# Designing a nanobody against an iron-molybdenum cofactor biosynthesis protein

Our target is a dinitrogenase iron-molybdenum cofactor biosynthesis protein from Thermodesulfobacteriota. Nothing here is measured in a laboratory: every structure and outcome is a computed prediction.

Target sequence: MATGPDAADPGIAHFPTPRRYTMRIAIASTDGKSVNEHFGRTLQFWIYDLGPDGVRFVAARPVTPLSTGDPHHPFDEGRFAGIAEAIEDCRRVYCARIGDRPAAELAARGIEVVVQPGPLPAAP

Starting nanobody: QVQLVESGGGLVQAGGSLRLACIASGRIFSNYAIAWFRQAPGKEREFVAAIFWSGRRTYYGESVKGRFTISRDNAKNTVYLQMNRLKPEDTAVYFCAAGRPYYGGILEEDEVKFWGQGTQVTVSS

Backbone model:
């Protein structure tokens, strides 16, 4: 049984595919049904486990948005840290848009950024 | 280049405690989940515990849950494994490991990118 602390995540028990073909992803979204938010402006990330059979919902994780709406506001390292904590267990984040600095910070942490507005991903 | 260094192993009586430390390079410390594995003689290496860079997400193997606690000290780039109520069956070489898990927080051995050299823990009755 591979579940330990992950037993609260409903997608792991009896999953037939090797675990390396299932990944945890974060979606910047207003409603968790599509990729429709800017990384820095989303009020929450919607967390899914993405496998060969599609996505399974894990959680919605609220964040303080990175962007204040002021284009002259410098990059807020504290707000980014809170967002990075909220998605630290994810291999990818899907968003409609993202700025260069946040994208670089995610890459440094090994989180792949996919800029792909539209439907939720169907396969890894 | 030294990437992961374990310390704190030793001989301890059953029921005792021991604290292992794993010092990681700054890049590894901030970019990977850090885990402990152990291998007893004649046995396969097994997952013990893992911690993510926030310190808030931790995972434990069933045989150690409730007895072992994993934690991190960002100022020292160090992950600790506090081992309490040790049993003779905890005797093993303990390895620090770093990787990026595909699924939740359990790090599979084939997803490990960096291994430490190992530190011996011996629990006598």
């Amino acid at each position: 049984m591979a579940t330990g602390p992950d037993a609260a995540d409903p997608g792991i028990a009896h999953f037939p595919t090797p675990r390396r073909y299932t990944m945890r992803i974060a979606i910047a979204s207003t409603d968790g049904k599509s990729v429709n938010e800017h990384f820095g402006r989303t009020l929450q990330f919607w967390i899914y486990d993405l496998g060969p059979d599609g996505v399974r919902f894990v959680a919605a994780r609220p964040v303080t948005p990175l962007s204040t709406g002021d284009p002259h506001h410098p990059f807020d390292e504290g707000r980014f840290a809170g967002i990075a904590e909220a998605i630290e267990d994810c291999r990818r984040v899907y968003c409609a848009r993202i700025g260069d600095r946040p994208a670089a910070e995610l890459a440094a942490r090994g989180i792949e950024v996919v800029v792909q507005p539209g439907p939720l991903p169907a396969a890894p | 280049q030294v990437q992961l260094v374990e310390s704190g192993g030793g001989l301890v009586q059953a029921g005792g405690s021991l604290r292992l430390a794993c010092i990681a390079s700054g890049r590894i410390f901030s970019n990977y989940a850090i885990a402990w594995f152990r291998q007893a003689p004649g046995k396969e290496r097994e997952f013990v515990a893992a911690i993510f860079w926030s310190g808030r997400r931790t995972y434990y193997g069933e045989s150690v849950k409730g007895r072992f606690t994993i934690s991190r000290d960002n100022a020292k780039n160090t992950v600790y494994l506090q081992m309490n109520r040790l049993k003779p069956e905890d005797t093993a070489v303990y390895f620090c490991a770093a990787g990026r898990p595909y699924y939740g927080g359990i790090l599979e051995e084939d997803e490990v990118k960096f291994w430490g050299q190992g530190t011996q823990v011996t629990v006598s009755s």

Numbering is sequential along each chain rather than by an antibody scheme. The binder engages through two loops. In CDR2, Phe52, Trp53, Ser54, Arg56 and Arg57 gather around the target's acidic Glu85, Glu88 and Asp89. In CDR3, Arg100 meets the target's Gly110, while Tyr102 and Tyr103 lie near its Arg19. The binder's Glu108 and Asp110 form salt bridges with the target's Arg19 and Arg20, respectively. This design is the current lead as we begin.

## Trial 1

We put arginine in place of the binder's Tyr102, which rests against the target's Arg19, Arg20 and Arg91. One would expect this variant to bind much more tightly, and it becomes the current lead. The pose shifts, Arg102 forms a backbone hydrogen bond with the target's Arg24, and the binder's Tyr103 reaches Arg24 too. The new fit presumably outweighs repulsion from the target's nearby Arg19 and Arg91.

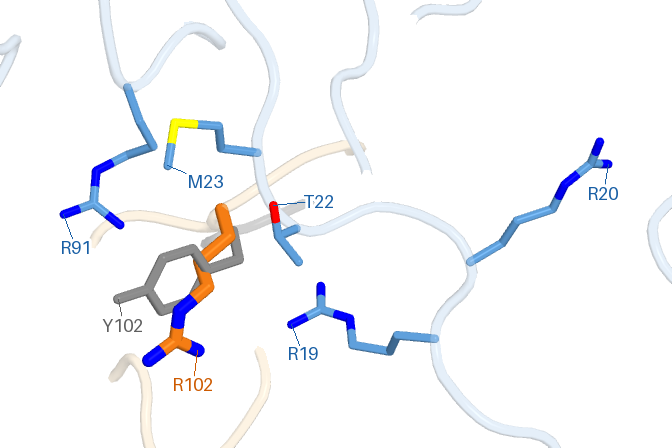
Arginine (orange) in place of Tyr102 (gray), with target residues including Arg19 and Arg91 in blue. Throughout, dashed lines are the polar contacts of just the one model drawn; the text follows the consensus of the predictions, so the two can differ.

## Trial 2

Leucine goes in place of the binder's Arg100, which now touches the target's Arg91, Arg109 and Gly110 and hydrogen-bonds to the backbone of Ala108 and Arg109. Incorporating it is predicted to reduce affinity. Leucine retains contact with Arg91 and Gly110, but its side chain cannot donate hydrogen bonds, a likely cost.

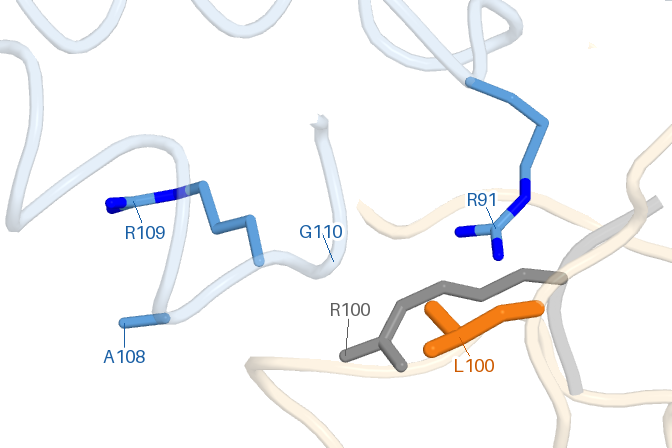
Leucine in place of Arg100, near the target's Arg91 and Ala108 to Gly110.

## Trial 3

Next is lysine in place of the binder's Ser54, which touches the target's Glu85 and hydrogen-bonds to Glu88. I'd call this a heavy loser for predicted binding. The variant has no reliable modelled placement, so we cannot read its contacts. Lysine's charge suits glutamates, but it may be too long for this spot.

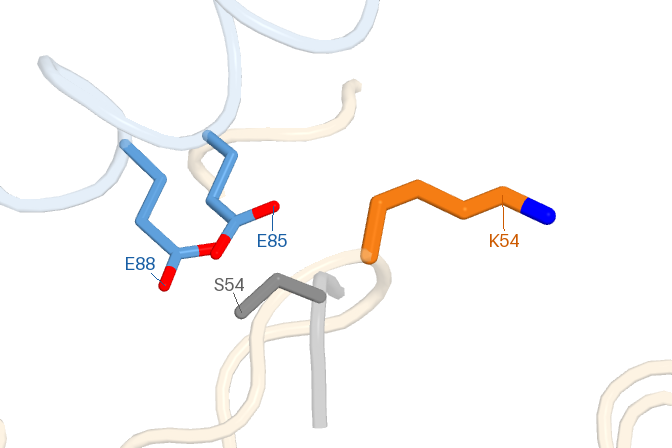
Lysine in place of Ser54, laid onto the earlier pose by the target's Glu85 and Glu88.

## Trial 4

Three binder mutations come together: tyrosine in place of Arg102, alanine in place of Gly104 and tryptophan in place of Glu108. Arg102 bonds to the backbone of the target's Arg24, Gly104 grazes Arg24, and Glu108 grazes Arg19. Carrying these, the modelled complex appears far less stable than the current lead. Trp108 meets the target's Arg19, but the pose shifts, the Arg24 bond disappears, and the binder's Tyr103 leaves Met23 and Arg24. Undoing the first trial plausibly contributes, though this variant cannot apportion blame.

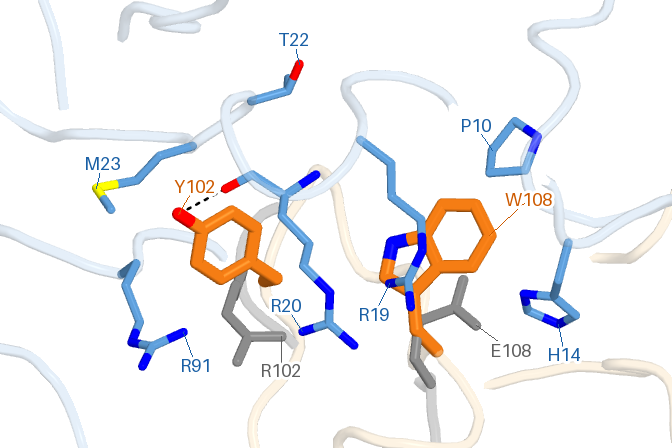
Tyrosine in place of Arg102 and tryptophan in place of Glu108, near the target's Arg19, Met23 and Arg91.

## Trial 5

We try serine in place of the binder's Arg56, the salt-bridge partner of the target's Glu85. Against the current lead, it likely loses on binding. Serine hydrogen-bonds to Glu85 in a shifted pose, but a neutral hydroxyl seems a poor substitute for a positive charge here.

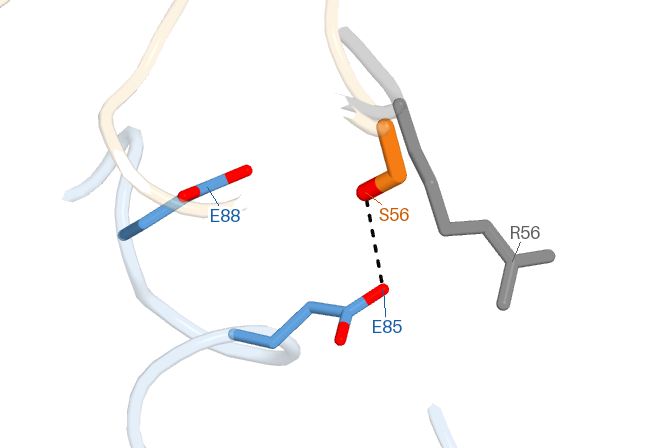
Serine in place of Arg56, beside the target's Glu85 and Glu88.

## Trial 6

Alanine goes in place of the binder's Arg100, which bonds to the backbone of the target's Ala108 and Arg109. In this binder, it sharply reduces predicted binding. The pose shifts, and alanine only brushes the target's Arg91. A methyl group apparently leaves too much space unfilled, despite a new hydrogen bond between the binder's Tyr103 and the target's Asp49.

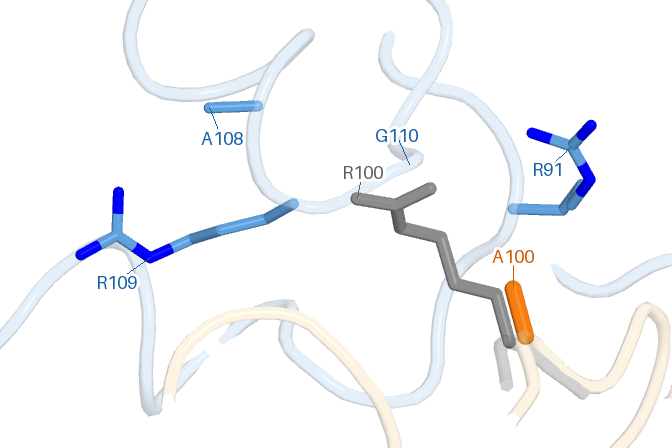
Alanine in place of Arg100, near the target's Arg91 and Arg109.

## Trial 7

In the binder's CDR1, we put threonine in place of Ser30, which skims the target's Arg109. One would expect weaker binding than with the current lead. Threonine makes no lasting contact, while the binder's Trp53 leaves the target's Arg109 and its Tyr103 leaves Met23 and Arg24. The contacts do not explain why so small a change reaches so far.

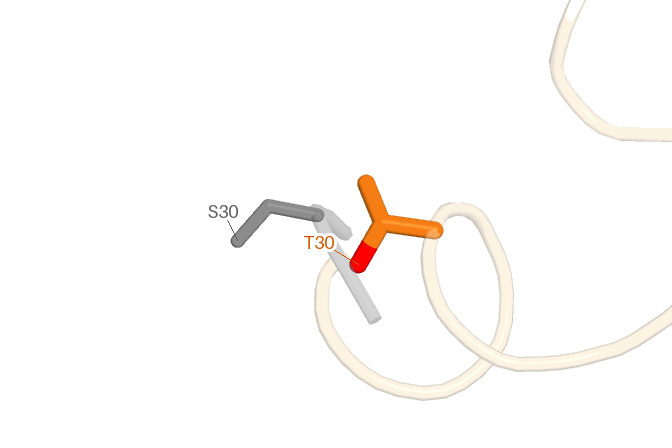
Threonine in place of Ser30, with no target residue close enough to draw.

## Trial 8

Leucine goes in place of the binder's Arg102, which sits near the target's Arg19 and Arg91 and bonds to the Arg24 backbone. Incorporating it is predicted to reduce affinity greatly. Leucine touches only Arg91, and the backbone bond is gone. Since tyrosine also lacks this bond, arginine may help by positioning the loop.

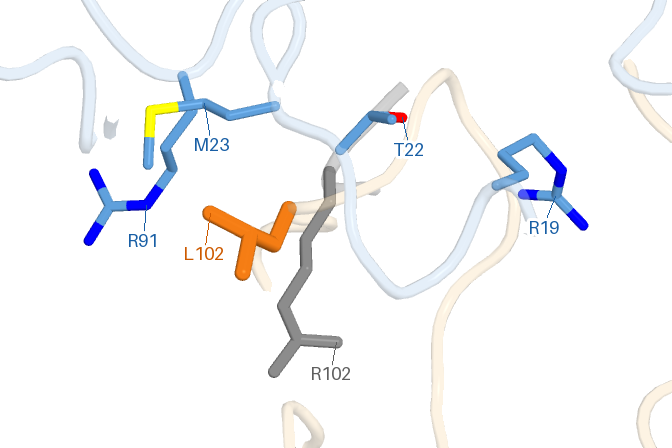
Leucine in place of Arg102, near the target's Arg19, Thr22, Met23 and Arg91.

## Trial 9

Now alanine alone goes in place of the binder's Gly104, which lightly contacts the target's Arg24. I'd call it a loser for predicted binding, by a wide margin. Alanine presses against Arg24, but the binder's Arg102 and Tyr103 both lose their hold on that residue. In this loop arrangement, the added methyl seems to displace more useful contacts.

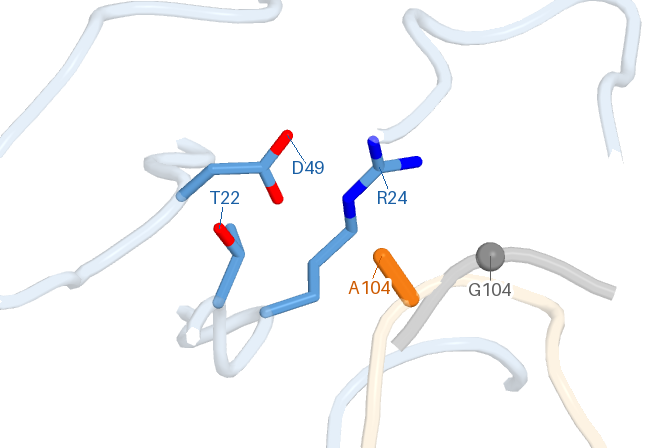
Alanine in place of Gly104, beside the target's Thr22, Arg24 and Asp49.

## Trial 10

We put glutamate in place of the binder's Arg100, which lies against the target's Arg91, Arg109 and Gly110. The modelled complex appears much less stable than the current lead. The pose shifts, and glutamate contacts only Gly110. Nearby arginines might seem to invite an acid, but no salt bridge forms, and a carboxylate cannot donate hydrogen bonds to backbone carbonyls.

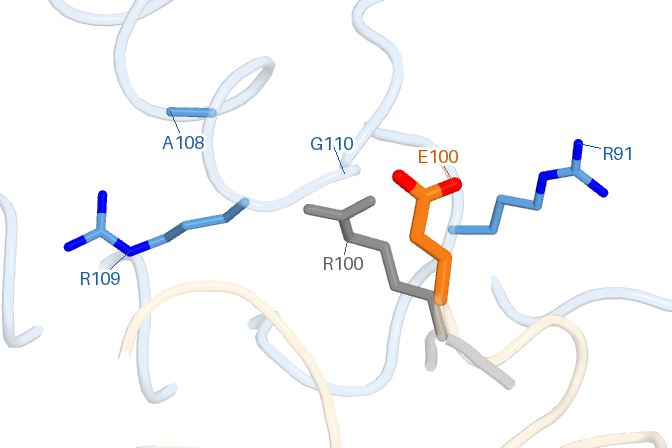
Glutamate in place of Arg100, near the target's Arg91, Arg109 and Gly110.

## Trial 11

Isoleucine goes in place of the binder's Arg100, the hydrogen-bond partner of the target's Ala108 and Arg109. Against the current lead, it likely loses heavily on binding. Isoleucine touches Gly110 alone, and the binder's Tyr103 trades the target's Arg24 for a hydrogen bond to Asp49. This branched hydrocarbon probably lacks both reach and a donor.

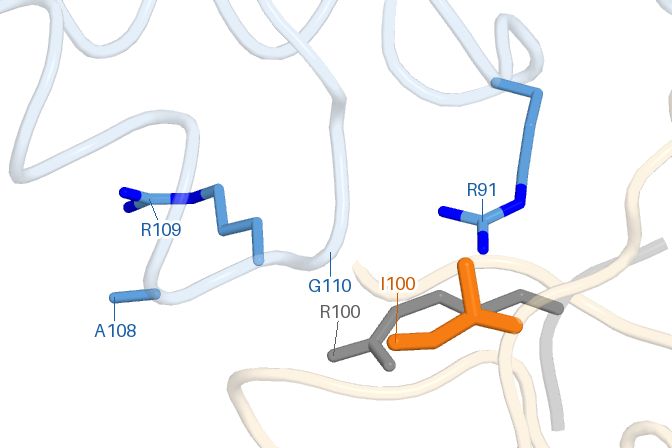
Isoleucine in place of Arg100, near the target's Arg91 and Ala108 to Gly110.

## Trial 12

We try glycine in place of the binder's Tyr103, which covers the target's Arg19, Tyr21 through Arg24, and Asp49. This mutation reduces predicted binding. The pose shifts, leaving only faint contact with Arg19, Thr22 and Arg24. Losing the ring's broad surface is the likely reason.

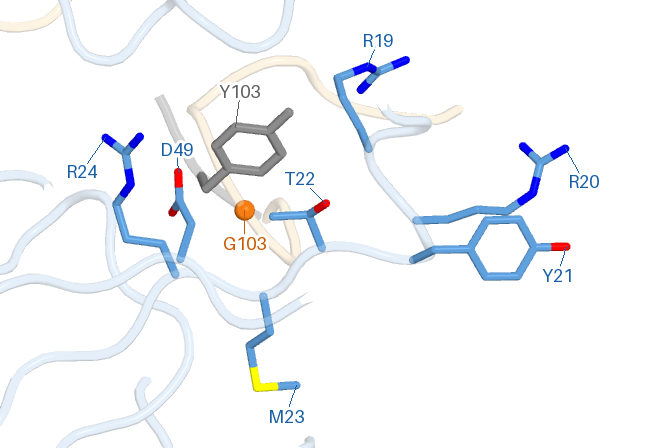
Glycine in place of Tyr103, beside the target's Arg19 to Arg24 and Asp49.

## Trial 13

The binder receives asparagine in place of Phe52, arginine in place of Pro101 and arginine in place of Glu108. Phe52 rests on the target's Glu88 and Asp89, Pro101 grazes Arg91, and Glu108 grazes Arg19. One would expect this variant to bind far more weakly. It docks differently: Asn52 hydrogen-bonds to the target's Glu85, Arg101 bonds to the backbone of Glu88 and Arg109, and Arg108 finds no stable partner. The new bonds apparently fail to replace the old fit, but no single mutation can be blamed.

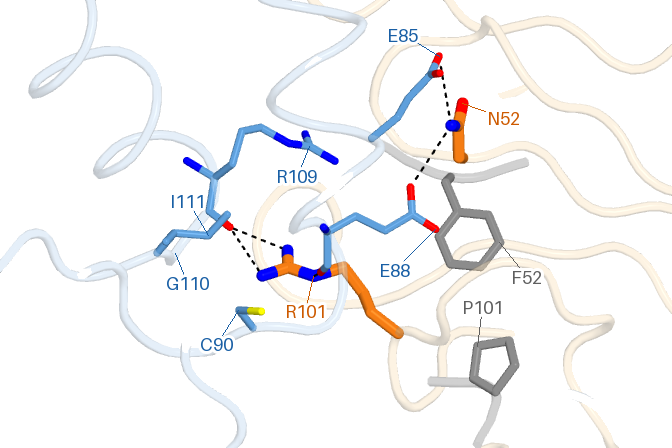
Arginine in place of Pro101 and asparagine in place of Phe52, with the old binder laid onto the new pose by the target's Glu85, Glu88 and Arg109.

## Trial 14

Tryptophan goes in place of the binder's Arg100, which touches the target's Arg91, Arg109 and Gly110 and bonds to the Ala108 and Arg109 backbone. Incorporating it is predicted to boost affinity, and this becomes the current lead. Tryptophan preserves the packing and the Arg109 bond, and the binder's Arg102 no longer crowds the target's Arg91. Like arginine, and unlike the other replacements, tryptophan is large and has a side-chain donor. It may also gain by bringing no positive charge among arginines.

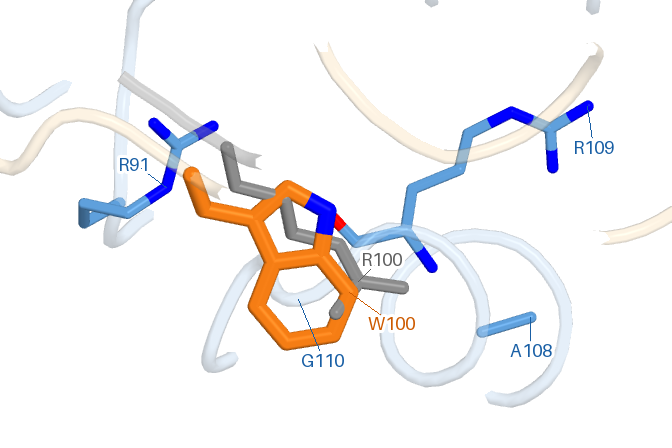
Tryptophan in place of Arg100, near the target's Arg91 and Ala108 to Gly110.

## Trial 15

The binder takes lysine in place of Trp53, valine in place of Gly104 and phenylalanine in place of Glu108. Trp53 lies against the target's Glu88 and Arg109, Gly104 brushes Asp9 and Arg24, and Glu108 has no consistent partner. I'd call the combination a winner for predicted binding, and it becomes the current lead.

In a shifted pose, Lys53 makes a backbone hydrogen bond with the target's Glu88, though it sits near the like-charged Arg109. Val104 touches the target's Arg24 and pairs backbones with Thr22, while Phe108 meets Tyr21. The binder's Arg102 gives up its Arg24 bond and settles against Met23 and Arg91. This rearrangement may explain the gain, which belongs to the mutations as a group.

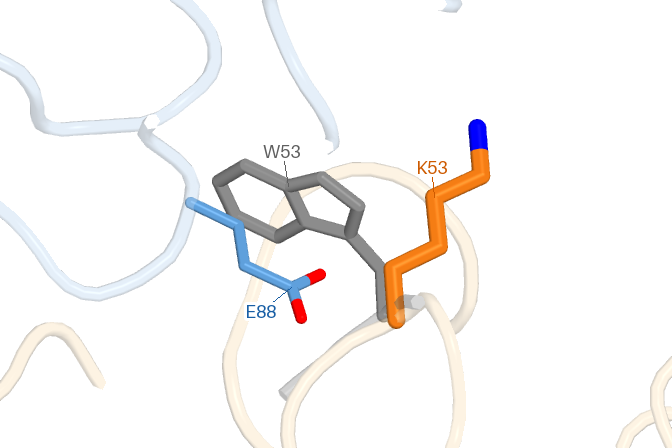
Lysine in place of Trp53 by the target's Glu88, with the old binder laid onto the new pose.

## Trial 16

We put glycine in place of the binder's Val104, which contacts the target's Thr22 and Arg24. Carrying it, the modelled complex appears far less stable than the current lead. The pose shifts and the Thr22 bond vanishes. The binder's Lys53, Arg57 and Tyr103 also lose interactions with the target's Glu88, Asp89 and Tyr21, respectively. Valine thus seems to support this pose. Because alanine hurts in the earlier design, the lesson is probably about context rather than size alone.

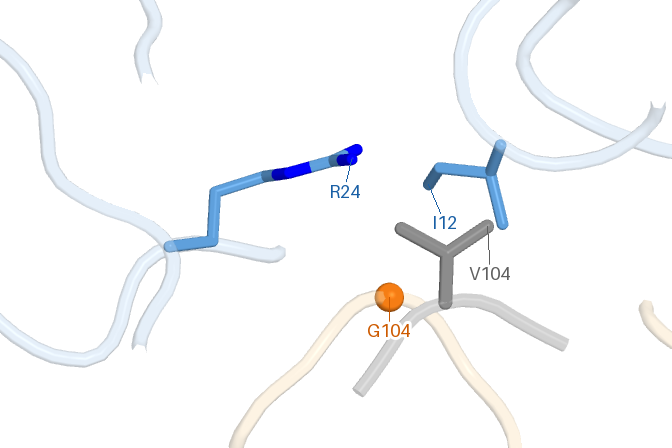
Glycine in place of Val104, near the target's Ile12 and Arg24, with the old binder laid onto the new pose.

## What this target wants

The best design comes from trial 15 and carries Lys53, Trp100, Arg102, Val104 and Phe108. It is predicted to bind far better than the start, with a confidently modelled interface.

Final nanobody: QVQLVESGGGLVQAGGSLRLACIASGRIFSNYAIAWFRQAPGKEREFVAAIFKSGRRTYYGESVKGRFTISRDNAKNTVYLQMNRLKPEDTAVYFCAAGWPRYVGILFEDEVKFWGQGTQVTVSS

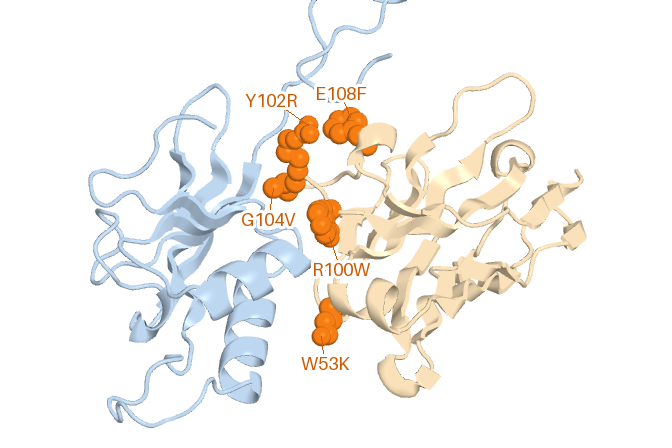
The final complex, with the target pale blue, the binder pale orange and mutated side chains as orange spheres.

Against the target's acidic Glu85, Glu88 and Asp89, the predictions favor a small hydrogen-bonding serine at binder position 54 and a salt-bridging arginine at 56. Phe52 and Arg57 also carry this patch, though neither is tested alone. Beside the target's Arg109 and Gly110, they favor a large side chain with a donor at position 100, ideally tryptophan.

Along the target's Tyr21 to Arg24, they favor the binder's Arg102 and an aromatic Tyr103, with Val104 in the company of Lys53 and Phe108. The individual worth of those last two remains unknown.

The predictions argue against threonine at binder position 30, lysine at 54, serine at 56, aliphatic or acidic residues at 100, leucine or tyrosine at 102, and glycine at 103. At 104, they disfavor alanine in the earlier loop arrangement and glycine in the final one.